The target is acylphosphatase from Globicatella.

Target sequence: MHTFELIFKGNVQGVGFRYHVYQCALKSQVKGFVKNLNDGTVKAIVQTTENSIDYFIDEVFNTPYRLIKIDKIDINEITPTETYQDFSIHY

Starting minibinder sequence: ESPLAALRRSALAILRRWKRALENGADASVFADSARALYPYVTEVVEKNGAREDFADVIDLFEEVLVAVLRQERAKREGRNRRRRRRRHHQ

The predicted pose of the binder on its target:
């Protein structure tokens, strides 16, 4: 089981990005959550039993929504503090 | 009132009504197709008019409603699958 912290930078708040990430997580069968941060970035915790999250990342970049602009993703594997059973949006 | 302001007001009103219905346990099938059709229309209007900041709250509310619709649809599918499994198991 692998757990990643992703920080998305760009035009990612107020543009439907969390809904897009949620749909990508369902397609990729990953667990965790996505949340807007106060600095204008978006954080996701992504937990999977697969060897990588490359499919999830590819789906996130393949956004159909023109308002979304991803400038950078910071990806770090972390030690999990819990096991997630679903993927959720935190408000 | 401008056409954009009228669209914003109307979208908020319908989204709040849909959100309340979902919170009260209503069947999302009544409006799910309408919500999925309205979302890209609103985002296209926002993009074409450069109105991203004015509509950020509308887009955030769309995210809440669309995620709740998806969750209800998944729960209905899982309930049907469990009933079909129990019938096969007892036969």
């Amino acid at each position: 089981m692998h757990t990643f912290e992703l920080i998305f930078k760009g035009n990612v708040q107020g543009v439907g990005f969390r809904y897009h990430v949620y749909q990508c997580a369902l397609k990729s069968q990953v667990k965790g959550f996505v949340k807007n941060l106060n600095d204008g970035t978006v954080k996701a915790i992504v937990q999977t039993t697969e060897n990588s999250i490359d499919y999830f990342i590819d789906e996130v970049f393949n956004t159909p929504y023109r308002l979304i602009k991803i400038d950078k993703i910071d990806i770090n594997e972390i030690t999990p503090t819990e096991t997630y059973q679903d993927f959720s949006i935190h408000y | 009132e401008s056409p954009l302001a009228a669209l914003r007001r109307s979208a908020l009103a319908i989204l709040r009504r849909w959100k309340r219905a979902l919170e009260n346990g209503a069947d999302a099938s009544v409006f799910a197709d309408s919500a999925r059709a309205l979302y890209p229309y609103v985002t296209e209007v926002v993009e074409k008019n450069g109105a991203r900041e004015d509509f950020a709250d509308v887009i955030d509310l769309f995210e809440e409603v669309l995620v709740a619709v998806l969750r209800q649809e998944r729960a209905k599918r899982e309930g049907r699958n469990r009933r079909r499994r129990r019938r096969r198991h007892h036969q």

All structures and binding effects described here are predicted by computation, and none has been measured.

## Candidate 1: positions 47, 56 and 66

The binder receives aspartate in place of Glu47, threonine in place of Ala56 and methionine in place of Leu66, and ranks lower than its parent, the starting design. Asp47 forms a salt bridge with target Arg66, against which the glutamate packs. Thr56 rests more fully on target Gly14, and Met66 stays on target Tyr19. Binder Tyr39 gains a hydrogen bond to the backbone of target Val15, but target Tyr19 loses its packing with Tyr39 and its backbone hydrogen bond to binder Glu63. These losses may outweigh the gains.

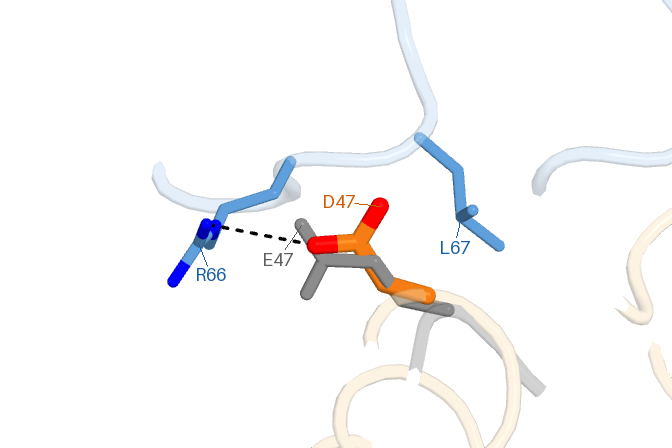
Aspartate (orange) in place of binder Glu47 (gray), with target Arg66 and Leu67 (blue). Throughout, dashed lines are the polar contacts of just the one model drawn; the text goes by what most predictions agree on, which may be fewer bonds.

## Candidate 2: positions 64 and 66

Arginine in place of Glu64 and alanine in place of Leu66 bring a large predicted loss. In the parent, Glu64 lies against target Tyr91 and Leu66 against target Tyr19. The candidate cannot be placed reliably on the target; the charge reversal, the smaller hydrophobic side chain or both could be responsible.

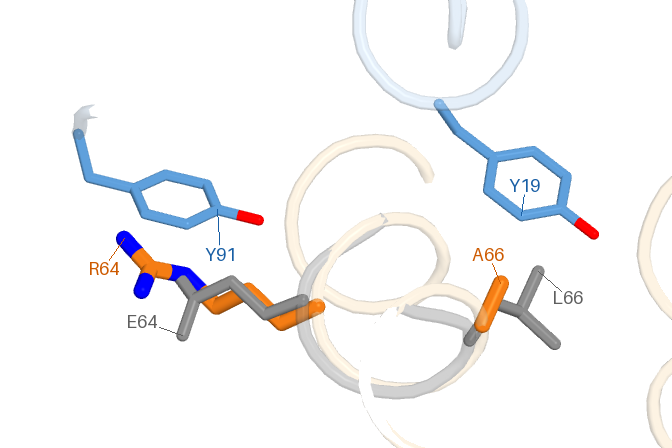
Arginine in place of Glu64 and alanine in place of Leu66, with target Tyr19 and Tyr91.

## Candidate 3: position 71

Lysine in place of Arg71 is predicted to improve binding, and this candidate becomes the parent. The arginine only grazes target Tyr22, Phe87, Ser88 and Ile89, whereas the lysine settles against Tyr22. Its methylene chain may fit the aromatic ring better without a bulky guanidinium group at the tip. Elsewhere, binder Arg52 loses contact with target Asn11.

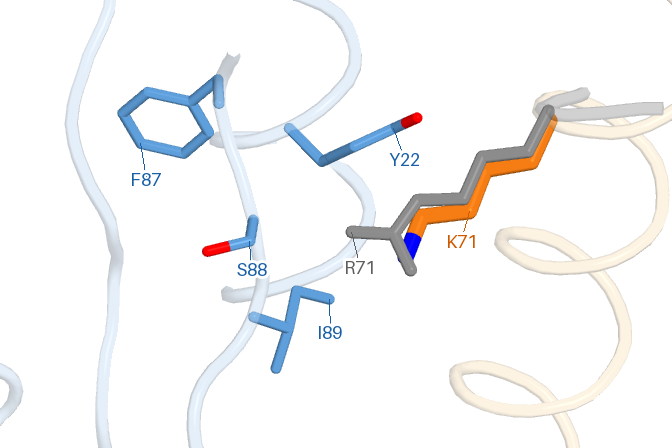
Lysine in place of Arg71, with target Tyr22, Phe87, Ser88 and Ile89.

## Candidate 4: positions 47 and 71

With aspartate in place of Glu47 and phenylalanine in place of Lys71, the design ranks far lower. No dependable bound structure emerges. The substitutions may disturb the parent's packing of Glu47 on target Arg66 and Leu67, or of Lys71 on target Tyr22.

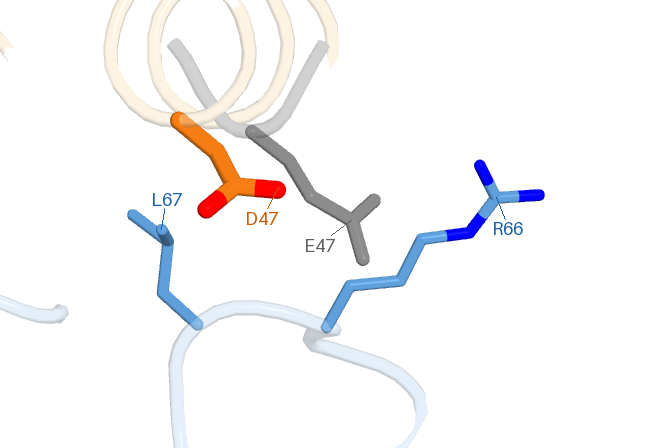
Aspartate in place of Glu47, with target Arg66 and Leu67.

## Candidate 5: positions 39, 43 and 71

Valine in place of Tyr39, tyrosine in place of Thr43 and methionine in place of Lys71 are together predicted to impair binding severely. In the parent, Tyr39 meets target Tyr19 and Tyr65, Thr43 brushes target Leu67, and Lys71 meets target Tyr22. The new complex is too uncertain to interpret, so no single substitution can be blamed.

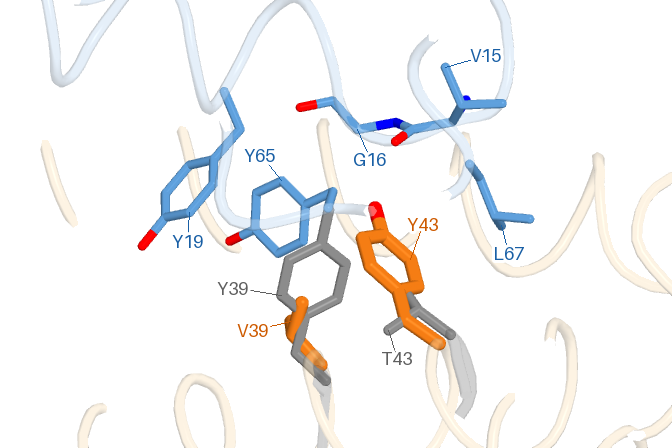
Valine in place of Tyr39 and tyrosine in place of Thr43, with target Val15, Tyr19, Tyr65 and Leu67.

## Candidate 6: position 74

Lysine in place of Arg74 leaves predicted binding about the same, and the parent is retained. Lysine preserves the packing against target Leu26 but gives up the salt bridge to target Asp86, suggesting that this ion pair contributes little.

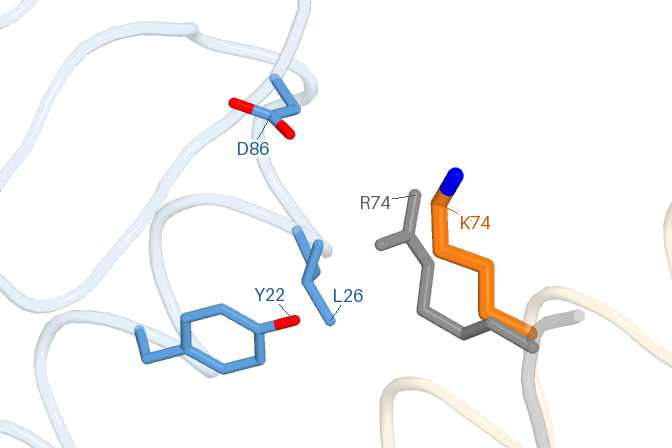
Lysine in place of Arg74, with target Tyr22, Leu26 and Asp86.

## Candidate 7: positions 39 and 71

A design with phenylalanine in place of Tyr39 and leucine in place of Lys71 is expected to be a much weaker binder. Phe39 still contacts target Tyr19 and Tyr65, while the shorter, branched Leu71 scarcely reaches target Tyr22. Looser packing, the lost charge or the missing hydroxyl could matter, but the contacts do not readily explain so large a loss.

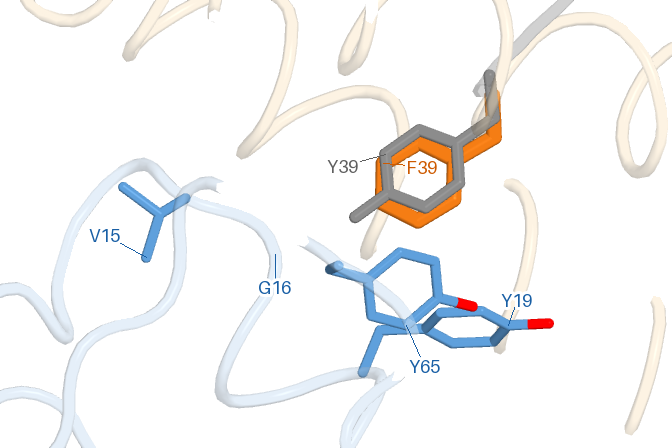
Phenylalanine in place of Tyr39, with target Val15, Gly16, Tyr19 and Tyr65.

## Candidate 8: positions 70, 71 and 74

Alanine in place of Leu70, arginine in place of Lys71 and glutamate in place of Arg74 produce a large predicted loss. Leucine spans target Tyr19 and Tyr22, but alanine reaches only Tyr22. Glu74 loses the contacts with target Leu26 and Asp86. Arg71 stays on Tyr22 and adds a salt bridge to Asp86, and binder Arg52 regains target Asn11. These gains apparently cannot offset the lost packing.

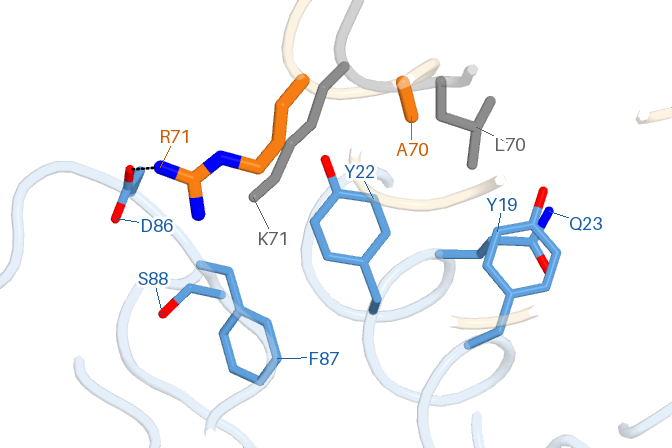
Alanine in place of Leu70 and arginine in place of Lys71, with target Tyr19, Tyr22 and Asp86.

## Candidate 9: positions 43 and 52

Tyrosine in place of Thr43 and threonine in place of Arg52 give a predicted gain, and both are carried forward. Where Thr43 only skims target Leu67, the tyrosine lies against target Val15, Tyr65 and Leu67 and hydrogen-bonds to the backbone of Val15 and Leu67. Thr52 makes only glancing contacts, giving up the arginine's packing on Val15. Binder Glu63 also loses its packing on target Arg18, and binder Arg74 its salt bridge to target Asp86. Better filling of the space between the target's loops is a plausible cause of the gain, though neither substitution is tested alone.

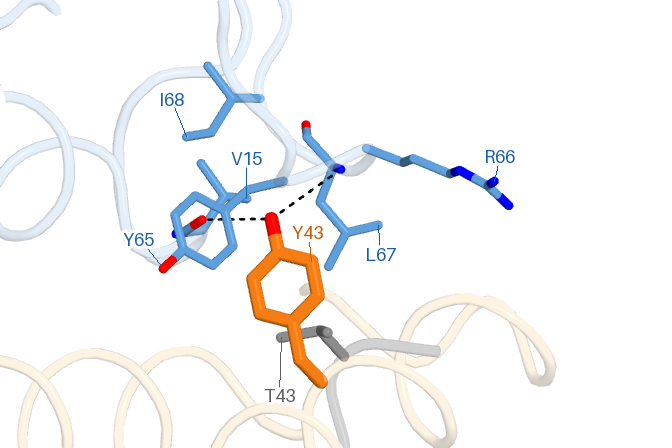
Tyrosine in place of Thr43, with target Val15, Tyr65 and Leu67.

## Candidate 10: position 18

Phenylalanine in place of binder Trp18 ranks level with the parent and is not kept. Neither ring, on the first helix, has lasting contact with the target. Salt bridges appear from binder Glu47 to target Arg66 and from binder Arg74 to target Asp86, without evident benefit.

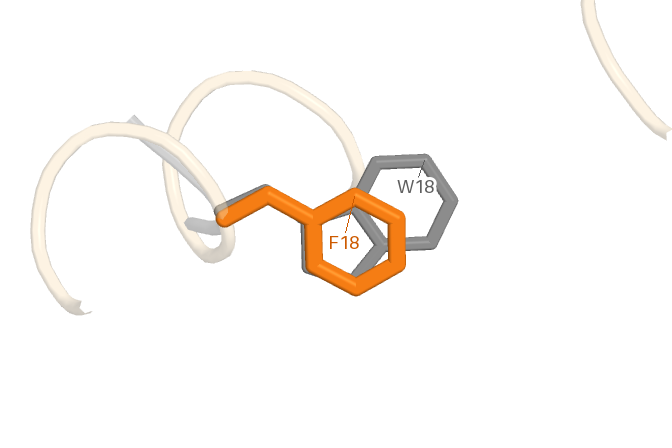
Phenylalanine in place of binder Trp18.

## Candidate 11: positions 59 and 60

Valine in place of Ile59 and tryptophan in place of Asp60 are predicted to impair binding greatly, leaving no well-defined complex. In the parent, Ile59 covers target Gly14 and Val15, and Asp60 pairs with target Arg18. Valine has less reach and tryptophan replaces a complementary charge with bulk, so either may contribute.

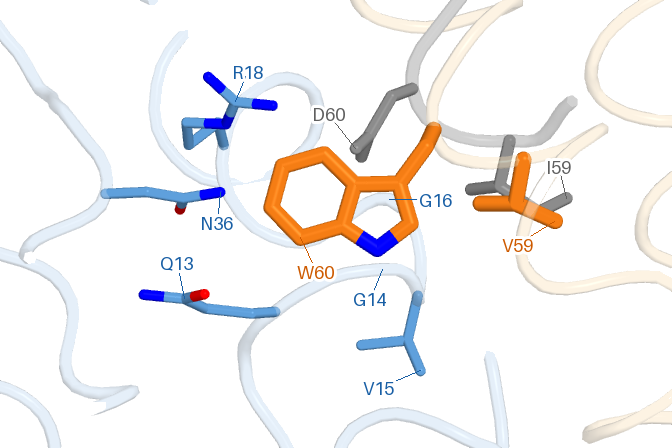
Valine in place of Ile59 and tryptophan in place of Asp60, with target Gly14, Val15 and Arg18.

## Candidate 12: position 33

With proline in place of Asp33, the candidate ranks lower. Neither residue steadily engages the target, but proline lacks a backbone amide hydrogen and may distort the second helix, which carries binder Tyr39 and Tyr43. Binder Arg74 regains its salt bridge to target Asp86 while approaching the like charge of target Lys31, another possible cost.

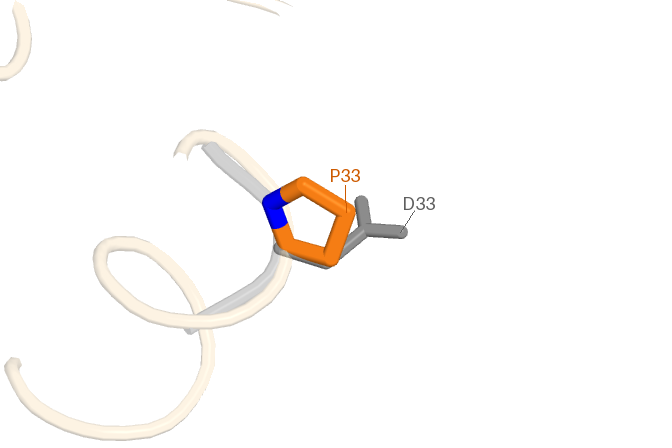
Proline in place of binder Asp33.

## Candidate 13: position 43

Methionine in place of Tyr43 makes little predicted difference, so tyrosine stays. Methionine keeps the packing on target Tyr65 and Leu67 but loses target Val15 and the backbone hydrogen bonds. Meanwhile, binder Lys71 leaves target Tyr22, and binder Arg74 pairs with target Asp86. Hydrophobic bulk at position 43 may therefore matter more than hydrogen bonding.

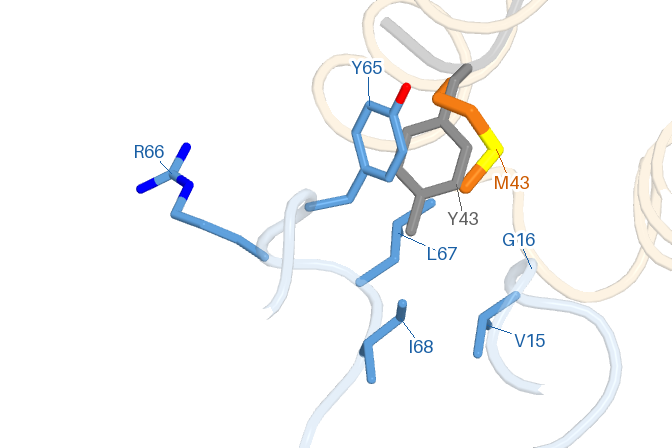
Methionine in place of Tyr43, with target Val15, Tyr65 and Leu67.

## Candidate 14: position 63

Histidine in place of Glu63 causes a large predicted loss, with no credible bound arrangement. The glutamate rests against target Gly16 and Tyr19, hydrogen-bonds to the backbone of target Phe17, Arg18 and Tyr19, and forms a salt bridge with Arg18. A carboxylate suits the exposed amide groups at the start of this target helix, and a mostly neutral imidazole probably cannot serve the same role.

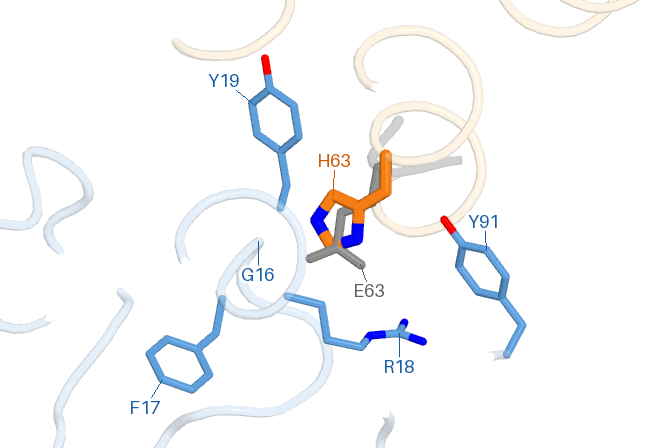
Histidine in place of Glu63, with target Gly16, Phe17, Arg18 and Tyr19.

## Candidate 15: positions 66 and 74

Tyrosine in place of Leu66 and lysine in place of Arg74 are expected to make a far weaker binder. The parent's residues contact target Tyr19 and Leu26, respectively, but the candidate's placement is unresolved. Because Lys74 alone is neutral in an earlier parent, suspicion falls on Tyr66, whose ring may crowd Tyr19.

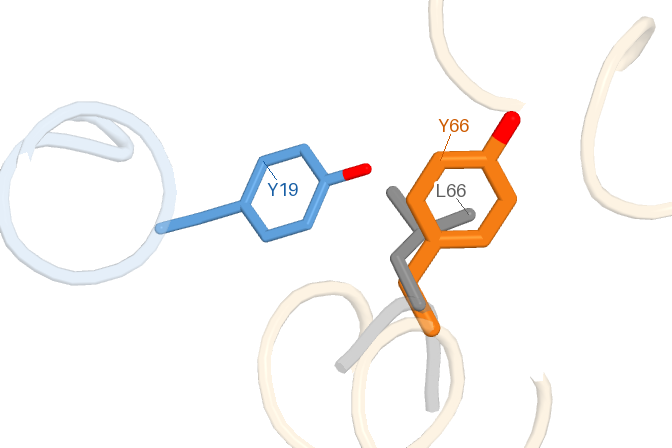
Tyrosine in place of Leu66, with target Tyr19.

## Candidate 16: positions 40, 69 and 79

With alanine in place of Pro40, isoleucine in place of Val69 and alanine in place of Gly79, the design ranks higher and is adopted. None of these positions holds a target contact before or after, and binder Val67 loses packing on target Tyr19, so the contacts do not explain the gain. Alanine favors helices more than proline or glycine does and may steady the second and third helices.

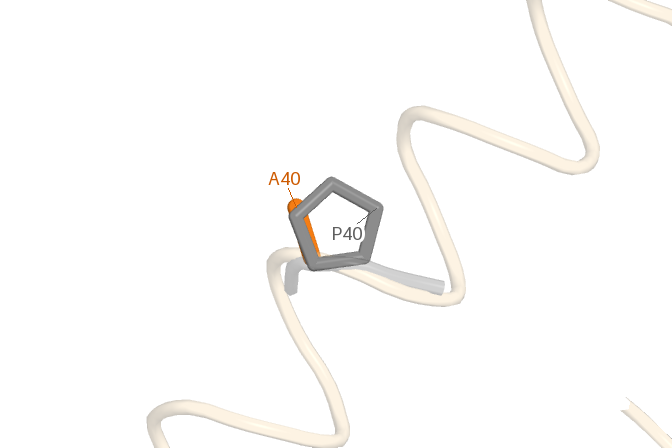
Alanine in place of binder Pro40.

## The resulting design

Candidate 16 is the best overall and ranks far higher than the starting design. It carries Ala40, Tyr43, Thr52, Ile69, Lys71 and Ala79, and its interface is modelled with confidence.

Final sequence: ESPLAALRRSALAILRRWKRALENGADASVFADSARALYAYVYEVVEKNGATEDFADVIDLFEEVLVAILKQERAKREARNRRRRRRRHHQ

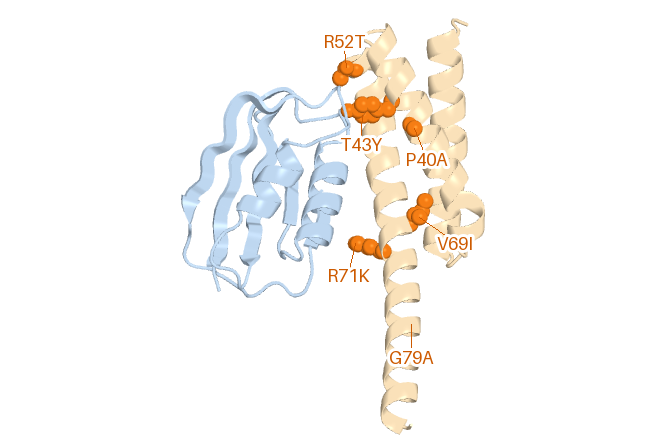
The final complex, with the target pale blue, the binder pale orange and side chains that differ from the start as orange spheres.

## What the predictions favor

The clearest preference is for glutamate at binder position 63, facing the backbone of target Phe17 to Tyr19, with binder Asp60 also pairing with target Arg18. Around this polar center, the favored design sets aliphatic side chains against the target: Ile59 on Gly14 and Val15, Leu66 on Tyr19, Val67 on Tyr22 and Ile89, and Leu70 on Tyr19 and Tyr22. Lysine is preferred to arginine at position 71, while either serves at 74 against target Leu26.

On the second helix, tyrosine or methionine at 43 covers target Tyr65 and Leu67, flanked by binder Tyr39, Val46 and Glu47. The predictions disfavor histidine at 63 and proline at 33. Designs that alter binder Tyr39, Glu47, Ile59, Asp60, Glu64, Leu66 or Leu70 also rank lower, although that evidence comes only from combined substitutions. Extra salt bridges at the rim show no predicted benefit and appear a poor trade for central packing.